The site on this helix-turn-helix transcriptional regulator from Arthrobacter poses a problem of mixed chemistry. Its helices and loops present leucine, valine, methionine and proline among many acidic side chains, so a binder has to cover nonpolar surface without stranding the charges beside it. All structures here are models, and every effect on binding is a computed judgment of the predicted interface rather than a measurement.

Target sequence: MFDDGGGSEISRGHLRDANDRSFTIYRYEPDPAVQHWLRVFWIPVWEVPEGESREQRILTYPLCLLSISAEYARLIGPRTTAARVTLKGSGWTFGVMVRPGAGRTLLGRDVSTLANRHLDLADVPLLADLVPGVRELMREHPAVPEVHVAVQQLVEERFMLLGPDTREADLANRVAARVEEDPGIVSVASLADAVGLNERTLQRLCGRFLGVTPQWLIRQRRLQDAGQELRSGCGSLSGIAAGLGYSDQAHFSRDFRRATGWTPGEFAALADPLRSARRP

Starting binder, a 91-residue minibinder: MKISKEDTDLFLMLLKFILRQLKFVKRLFEAYKKNGNSDSEYNSDYAKRIKSRLRKIKEQLIKLFEIVEEDDNDEELKKEAKEALKEIEEI

Modelled complex:
Amino acid sequence: MFDDGGGSEISRGHLRDANDRSFTIYRYEPDPAVQHWLRVFWIPVWEVPEGESREQRILTYPLCLLSISAEYARLIGPRTTAARVTLKGSGWTFGVMVRPGAGRTLLGRDVSTLANRHLDLADVPLLADLVPGVRELMREHPAVPEVHVAVQQLVEERFMLLGPDTREADLANRVAARVEEDPGIVSVASLADAVGLNERTLQRLCGRFLGVTPQWLIRQRRLQDAGQELRSGCGSLSGIAAGLGYSDQAHFSRDFRRATGWTPGEFAALADPLRSARRP
Amino acid sequence: MKISKEDTDLFLMLLKFILRQLKFVKRLFEAYKKNGNSDSEYNSDYAKRIKSRLRKIKEQLIKLFEIVEEDDNDEELKKEAKEALKEIEEI
């Protein structure tokens, strides 16, 4: 799901080909009018050569996703384990990562009930009727930025109907942002203090809007930080595990693999210094 | 910029979609202003964001219209675009 610093996925056993265009992800920021509901648009487009396939890994993230392709249209709950998807032939996906408040609002119930699951967008009234328009726009020209802008705008107009933030949606967004932005948040107690909540209220808020526990959210951020350190080459595996409070390197490695889909060694090997510095 | 027939068809389709969006966001903005719920800073800030959105859509409409204006096709859609631009300038 989220990029580990701008690198692209690499086929195993091949050198990076700077001209390999079989898979491209276009990314766009939402319009300011709806940034309190939407985090980012991401649009993978692929043309995999005949007889080949590409595996893409979906990393864990505590947000709901809208995902529309020619074959499906889904509201996907937060994922607490990494997943894989195999790409063949030619295709596209129009994806929208929504903020915690939007996920709760679209679902109409606690986001925890959708964790590691999905709904058909036909069951999400705000969005159900836009699917044909998205497919019409994306069908013939899925790699054209002007098409992406038009599709993005269809989605954005629906979220404008929701109006401004509610207090709870805004608070949930701030909890997620605080964990992401502040590496000093290492315990549930410190997060609760930082956002002005008691721990019981924080637990309920996270389950309702993020679909995960605050403990999970903090651990996931710290594993992401460890991943960054591994790719930079600045730390030993044992030192990184110890800094995260693991007394057992094997336990750290299992948690890391559950969260990312790779062992720490595999993840560190994904670095490509020729390419990673140039990706947003 | 030069455009082929395929590019012209694409940009006319995009013009159709942006016109629909402009009409929708314009109605949303007018409905929001009419409700008179201006006691909350959230409501005032939200209205400013919607207005900013209308300006961006207007700019996109102008660009798309300029791209397709020189072709002799879909004159009814071009007429609709002209009227939409005139209306939004009065806001």

The binder's first helix lays mostly hydrophobic side chains along the target from His141 to Leu161. Its second helix brings aromatic and basic residues to the target's Asp31, His36, Glu156 and Pro164. Each candidate is compared with the parent sequence, meaning the best design up to that point.

Carrying Ser52 to Arg in its second helix, the binder is predicted to be greatly impaired in binding. The serine has no steady contact with the target, and the arginine variant cannot be placed with confidence, so contacts offer no explanation. The swap is dropped.

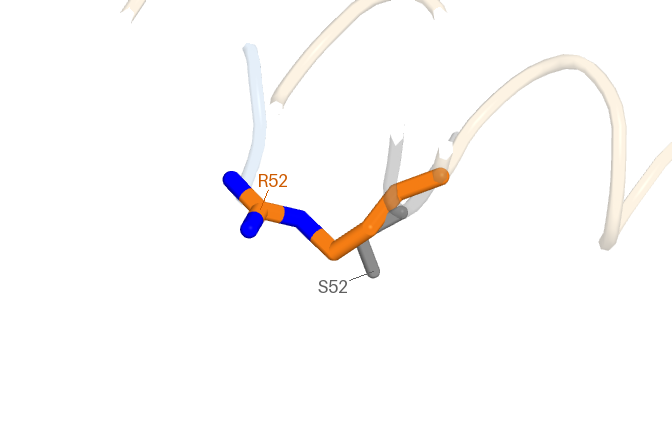
Ser52 to Arg, with the old side chain gray and the new one orange; target residues, blue in these close-ups, are too distant to appear here. Dashes in these pictures mark polar contacts in a single prediction; a bond that most other predictions lack is treated as absent in the text.

As far as binding the target goes, Asp45 to Trp, also in the second helix, is predicted to be detrimental. The aspartate has no lasting partner on the target. With the bulky indole in its place, the model finds no reliable arrangement of the complex, which leaves the cause open. The starting design remains the parent sequence.

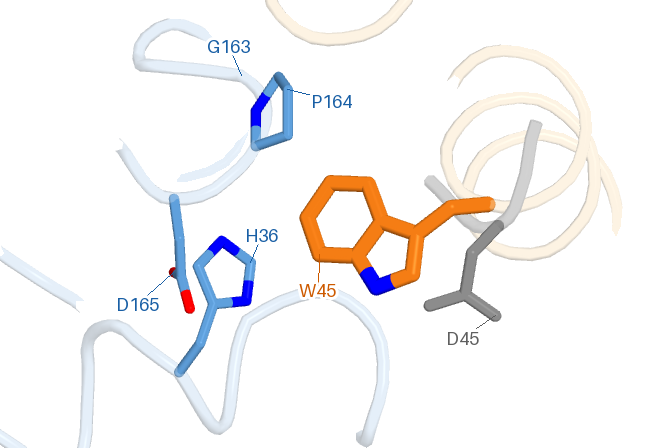
Asp45 to Trp, overlaid on the earlier design's pose, with the target's His36, Gly163, Pro164 and Asp165.

If Phe17 to Tyr is applied to the binder's first helix, binding is expected to go up. The phenylalanine rests against the target's Glu136, Leu137 and Leu154. Tyrosine keeps these contacts, reaches Gly133 and hydrogen bonds to Glu136. It probably suits this spot because the ring still covers the leucines while the hydroxyl serves the carboxylate at their edge. Elsewhere, the binder's Glu6 gains a hydrogen bond to the target's His141. Tyr17 enters the parent sequence.

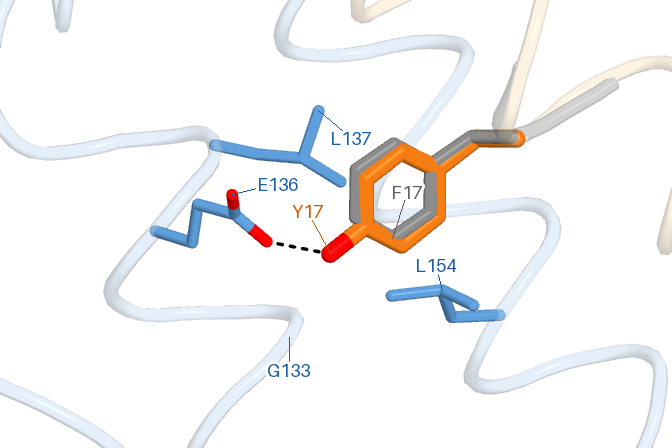
Phe17 to Tyr beside the target's Gly133, Glu136, Leu137 and Leu154.

With Gln21 to His, one turn further along, the binder is improved in predicted binding. The glutamine lies against the target's Gln153 and Glu157; histidine does the same and adds a hydrogen bond to Glu157. The more rigid imidazole plausibly holds a donor in a better position for that acid. The binder's Tyr17 loses touch with the target's Gly133, a contact that therefore seems dispensable. His21 is carried forward.

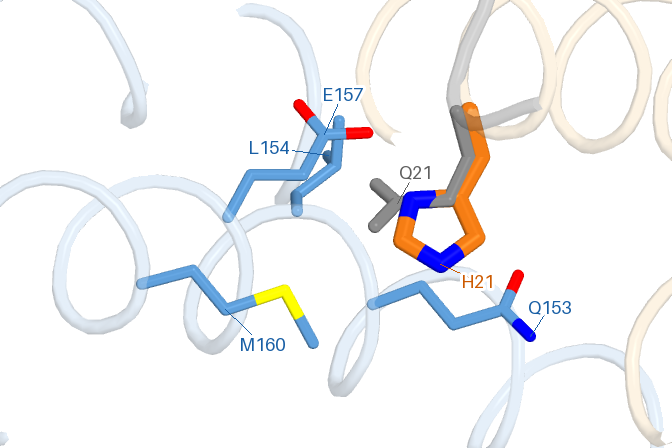
Gln21 to His with the target's Gln153, Leu154, Glu157 and Met160.

On this updated parent sequence, Asp45 to Trp is computed to be detrimental to binding. Where the aspartate had no steady contact, the tryptophan only grazes the target's Met160, and the binder's Leu28 loses its hold on that methionine. The binder's Lys16 gains a salt bridge to the target's Glu136, but its Arg20 comes near the target's like-charged Arg158. Lost packing and repulsion may outweigh the gains, and the swap is not kept.

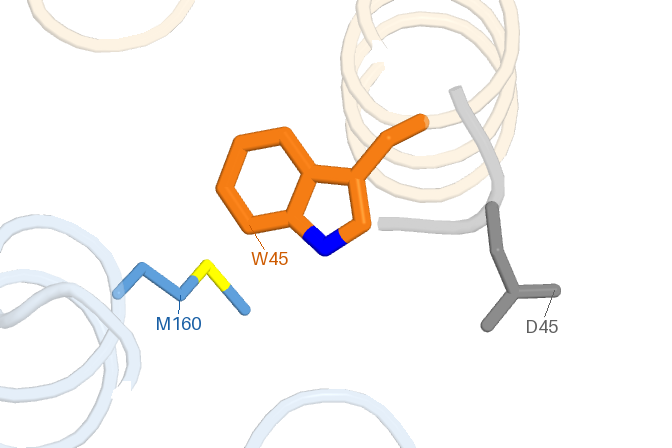
Asp45 to Trp near the target's Met160.

If Ile18 to Leu and Tyr42 to Lys are applied together, predicted binding goes up. Position 18, in the first helix, just brushes the target's Gln153 with either side chain. In the second helix, Tyr42 lies against the target's Pro164 and hydrogen bonds to the backbone of Asp165, whereas lysine forms a salt bridge with the Asp165 side chain. The binder's Leu10, Phe11 and Arg49 also gain contacts with the target's Val147, Glu146 and His36, respectively. Charge pairing at this acidic loop is an attractive explanation, but neither swap is tested alone. Both join the parent sequence.

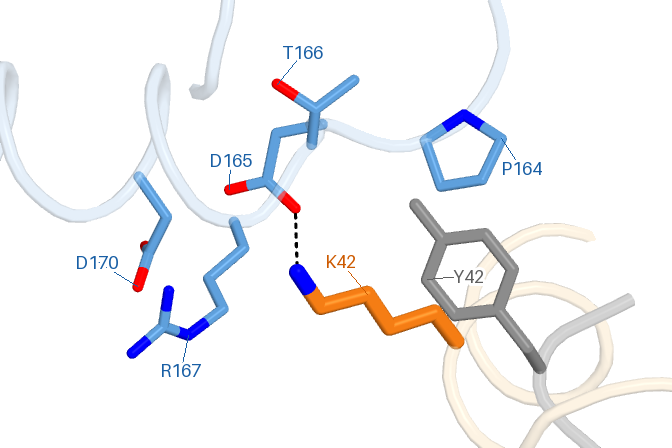
Tyr42 to Lys beside the target's Pro164, Asp165, Thr166, Arg167 and Asp170.

Carrying both Asp45 to Trp and Ser52 to Arg, the binder is essentially unchanged in predicted binding. Neither original residue engages the target steadily. The tryptophan now leans on the target's His36 and the arginine skims Pro32, while the binder's Arg49 loses its hydrogen bond to His36 and its Leu10 leaves the target's Val147. Gains and losses may cancel. The earlier penalties at these positions do not recur, which suggests that they depend on the surrounding sequence. Neither swap is retained.

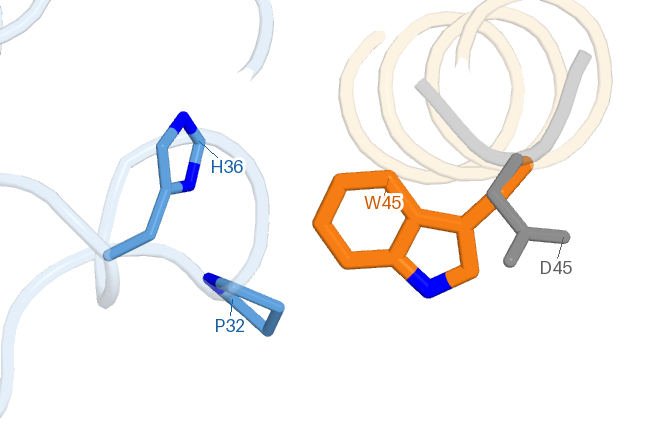
Asp45 to Trp with the target's Pro32 and His36.

For binding to the target, the pairing of Leu14 to Met with Tyr46 to Thr is predicted to be strongly detrimental. Leu14, in the first helix, touches the target's Glu146 and Val147, and methionine keeps only Glu146. Tyr46, in the second, nestles among the target's Ala33, His36, Gly163 and Pro164 and hydrogen bonds to the backbone of Met160; the much shorter threonine holds none of these. The salt bridge from the binder's Lys42 to the target's Asp165 also disappears. Removing the ring is the likelier cause, although the methionine may contribute. The parent sequence stands.

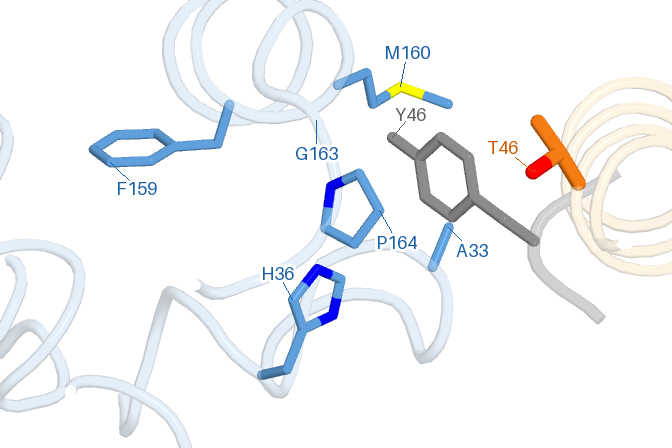
Tyr46 to Thr among the target's Ala33, His36, Phe159, Met160, Gly163 and Pro164.

If Asp45 to Trp is applied alone to the present parent sequence, binding is expected to stay flat. Unlike the aspartate, the indole settles against the target's His36 and Pro164, but the binder's Arg49 again gives up its hydrogen bond to His36. Added contact area need not bring a net gain, and Asp45 stays.

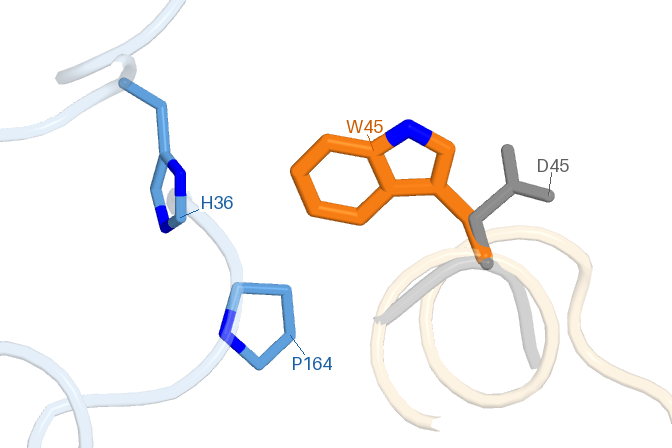
Asp45 to Trp alongside the target's His36 and Pro164.

With Met1 to Arg and Glu41 to Lys, the binder is about unchanged in modelled binding. Neither the N-terminal residue nor position 41 in the second helix contacts the target steadily, before or after. Positive charge seems to offer little when it has no direct partner, even facing an acidic site. Both swaps are set aside.

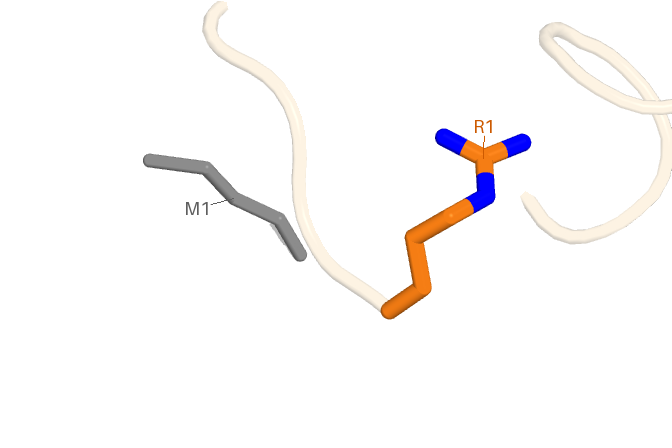
Met1 to Arg, with the old binder overlaid on the new pose and no target residue near enough to draw.

As far as binding goes, Ser52 to Arg on its own is predicted to be neutral in the current parent sequence. Neither side chain finds a steady partner on the target. The contacts do not reveal why the same swap fared so poorly in the starting design. Ser52 remains.

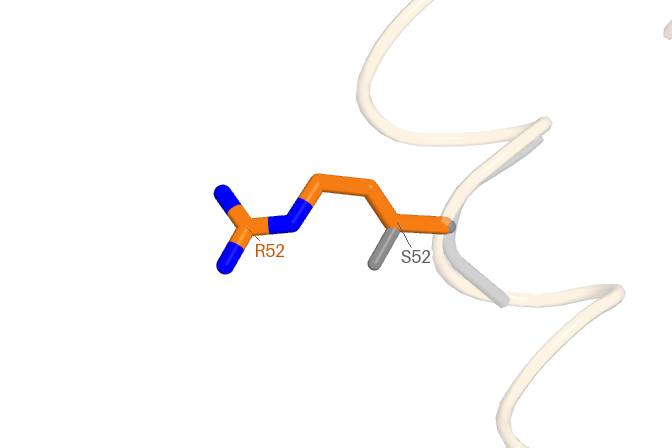
Ser52 to Arg, with no target residue within drawing range.

If Tyr46 to Phe is applied, computed binding stays about level. Phenylalanine preserves packing with the target's Ala33, Gly163 and Pro164 and adds packing with Met160, while giving up His36 and the hydrogen bond to the Met160 backbone. Read beside the candidate bearing threonine, this suggests that the ring matters more than its hydroxyl. The parent sequence keeps tyrosine.

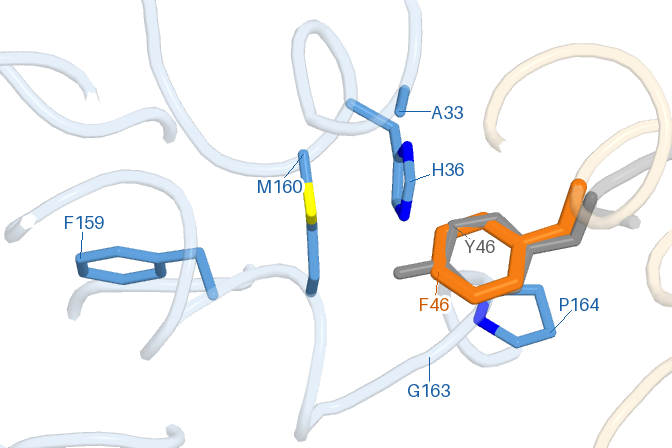
Tyr46 to Phe among the target's Ala33, His36, Phe159, Met160, Gly163 and Pro164.

Carrying Glu41 to Lys with Asp45 to Trp, the binder shows no clear change in predicted binding. Position 41 stays out of steady contact. The tryptophan meets the target's His36, which the aspartate did not, and the binder's Arg49 once more loses its hydrogen bond there. This looks like the same even trade, and neither swap is adopted.

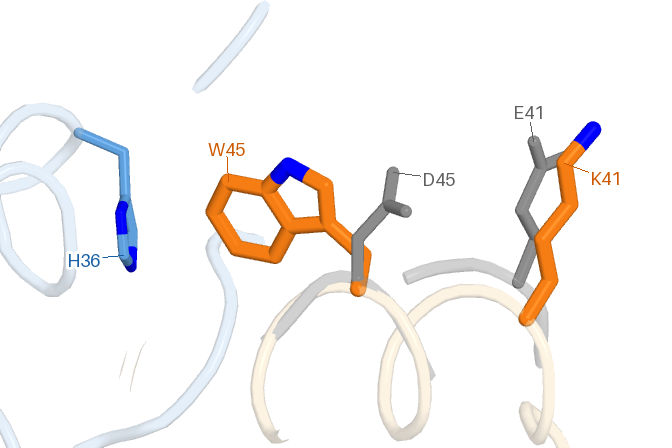
Asp45 to Trp and Glu41 to Lys, shown with the target's His36.

In terms of binding, Leu28 to Met together with Glu41 to Lys is expected to be neutral. Leu28, in the first helix, rests on the target's Met160, and methionine extends that contact to Leu161; position 41 still has no partner. Meanwhile the binder's Arg49 loses hydrogen bonds to the target's Pro32 backbone and His36, and its Arg53 slips off Met160. Either nonpolar side chain appears adequate at position 28, and the parent sequence is unchanged.

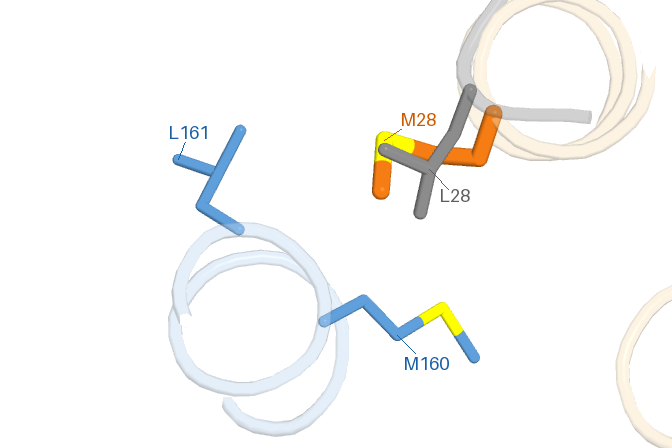
Leu28 to Met against the target's Met160 and Leu161.

The best design overall combines Phe17 to Tyr, Ile18 to Leu, Gln21 to His and Tyr42 to Lys. Its interface is modelled with confidence, and it is predicted to bind far better than the starting design.

Final sequence: MKISKEDTDLFLMLLKYLLRHLKFVKRLFEAYKKNGNSDSEKNSDYAKRIKSRLRKIKEQLIKLFEIVEEDDNDEELKKEAKEALKEIEEI

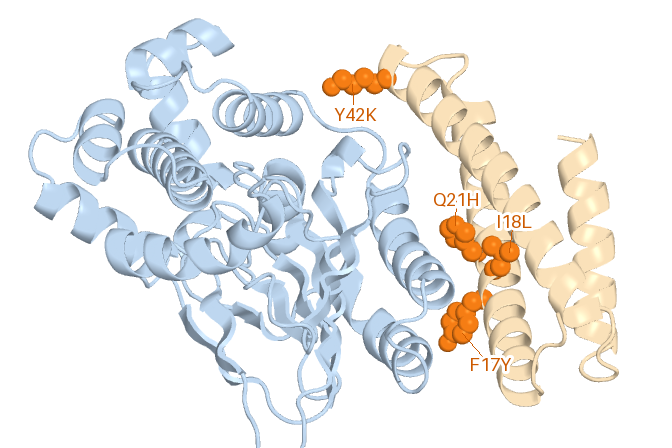
The final complex, with the target pale blue, the binder pale orange and the side chains that differ from the start as orange spheres.

For this target, the predictions favor a first helix with nonpolar residues at binder positions 10, 11, 13, 14, 24 and 28, covering the target's surface around Leu137, Val147, Met160 and Leu161. The best-supported gains come from side chains that both pack and hydrogen bond to an acid: the binder's Tyr17 with the target's Glu136, and its His21 with the target's Glu157.

On the second helix, the predictions favor an aromatic ring at position 46, either Tyr or Phe, and lysine at 42 facing the target's Asp165, the latter supported only together with Leu18. The binder's Arg53 and Lys56 pair with the target's Asp31, and Arg53 also with Glu156, though neither position is varied. The models argue against shrinking residue 46, at least alongside methionine at 14. Tryptophan at 45 and arginine at 52 are at best neutral in the predictions, and added positive charge without a partner on the target brings no expected benefit.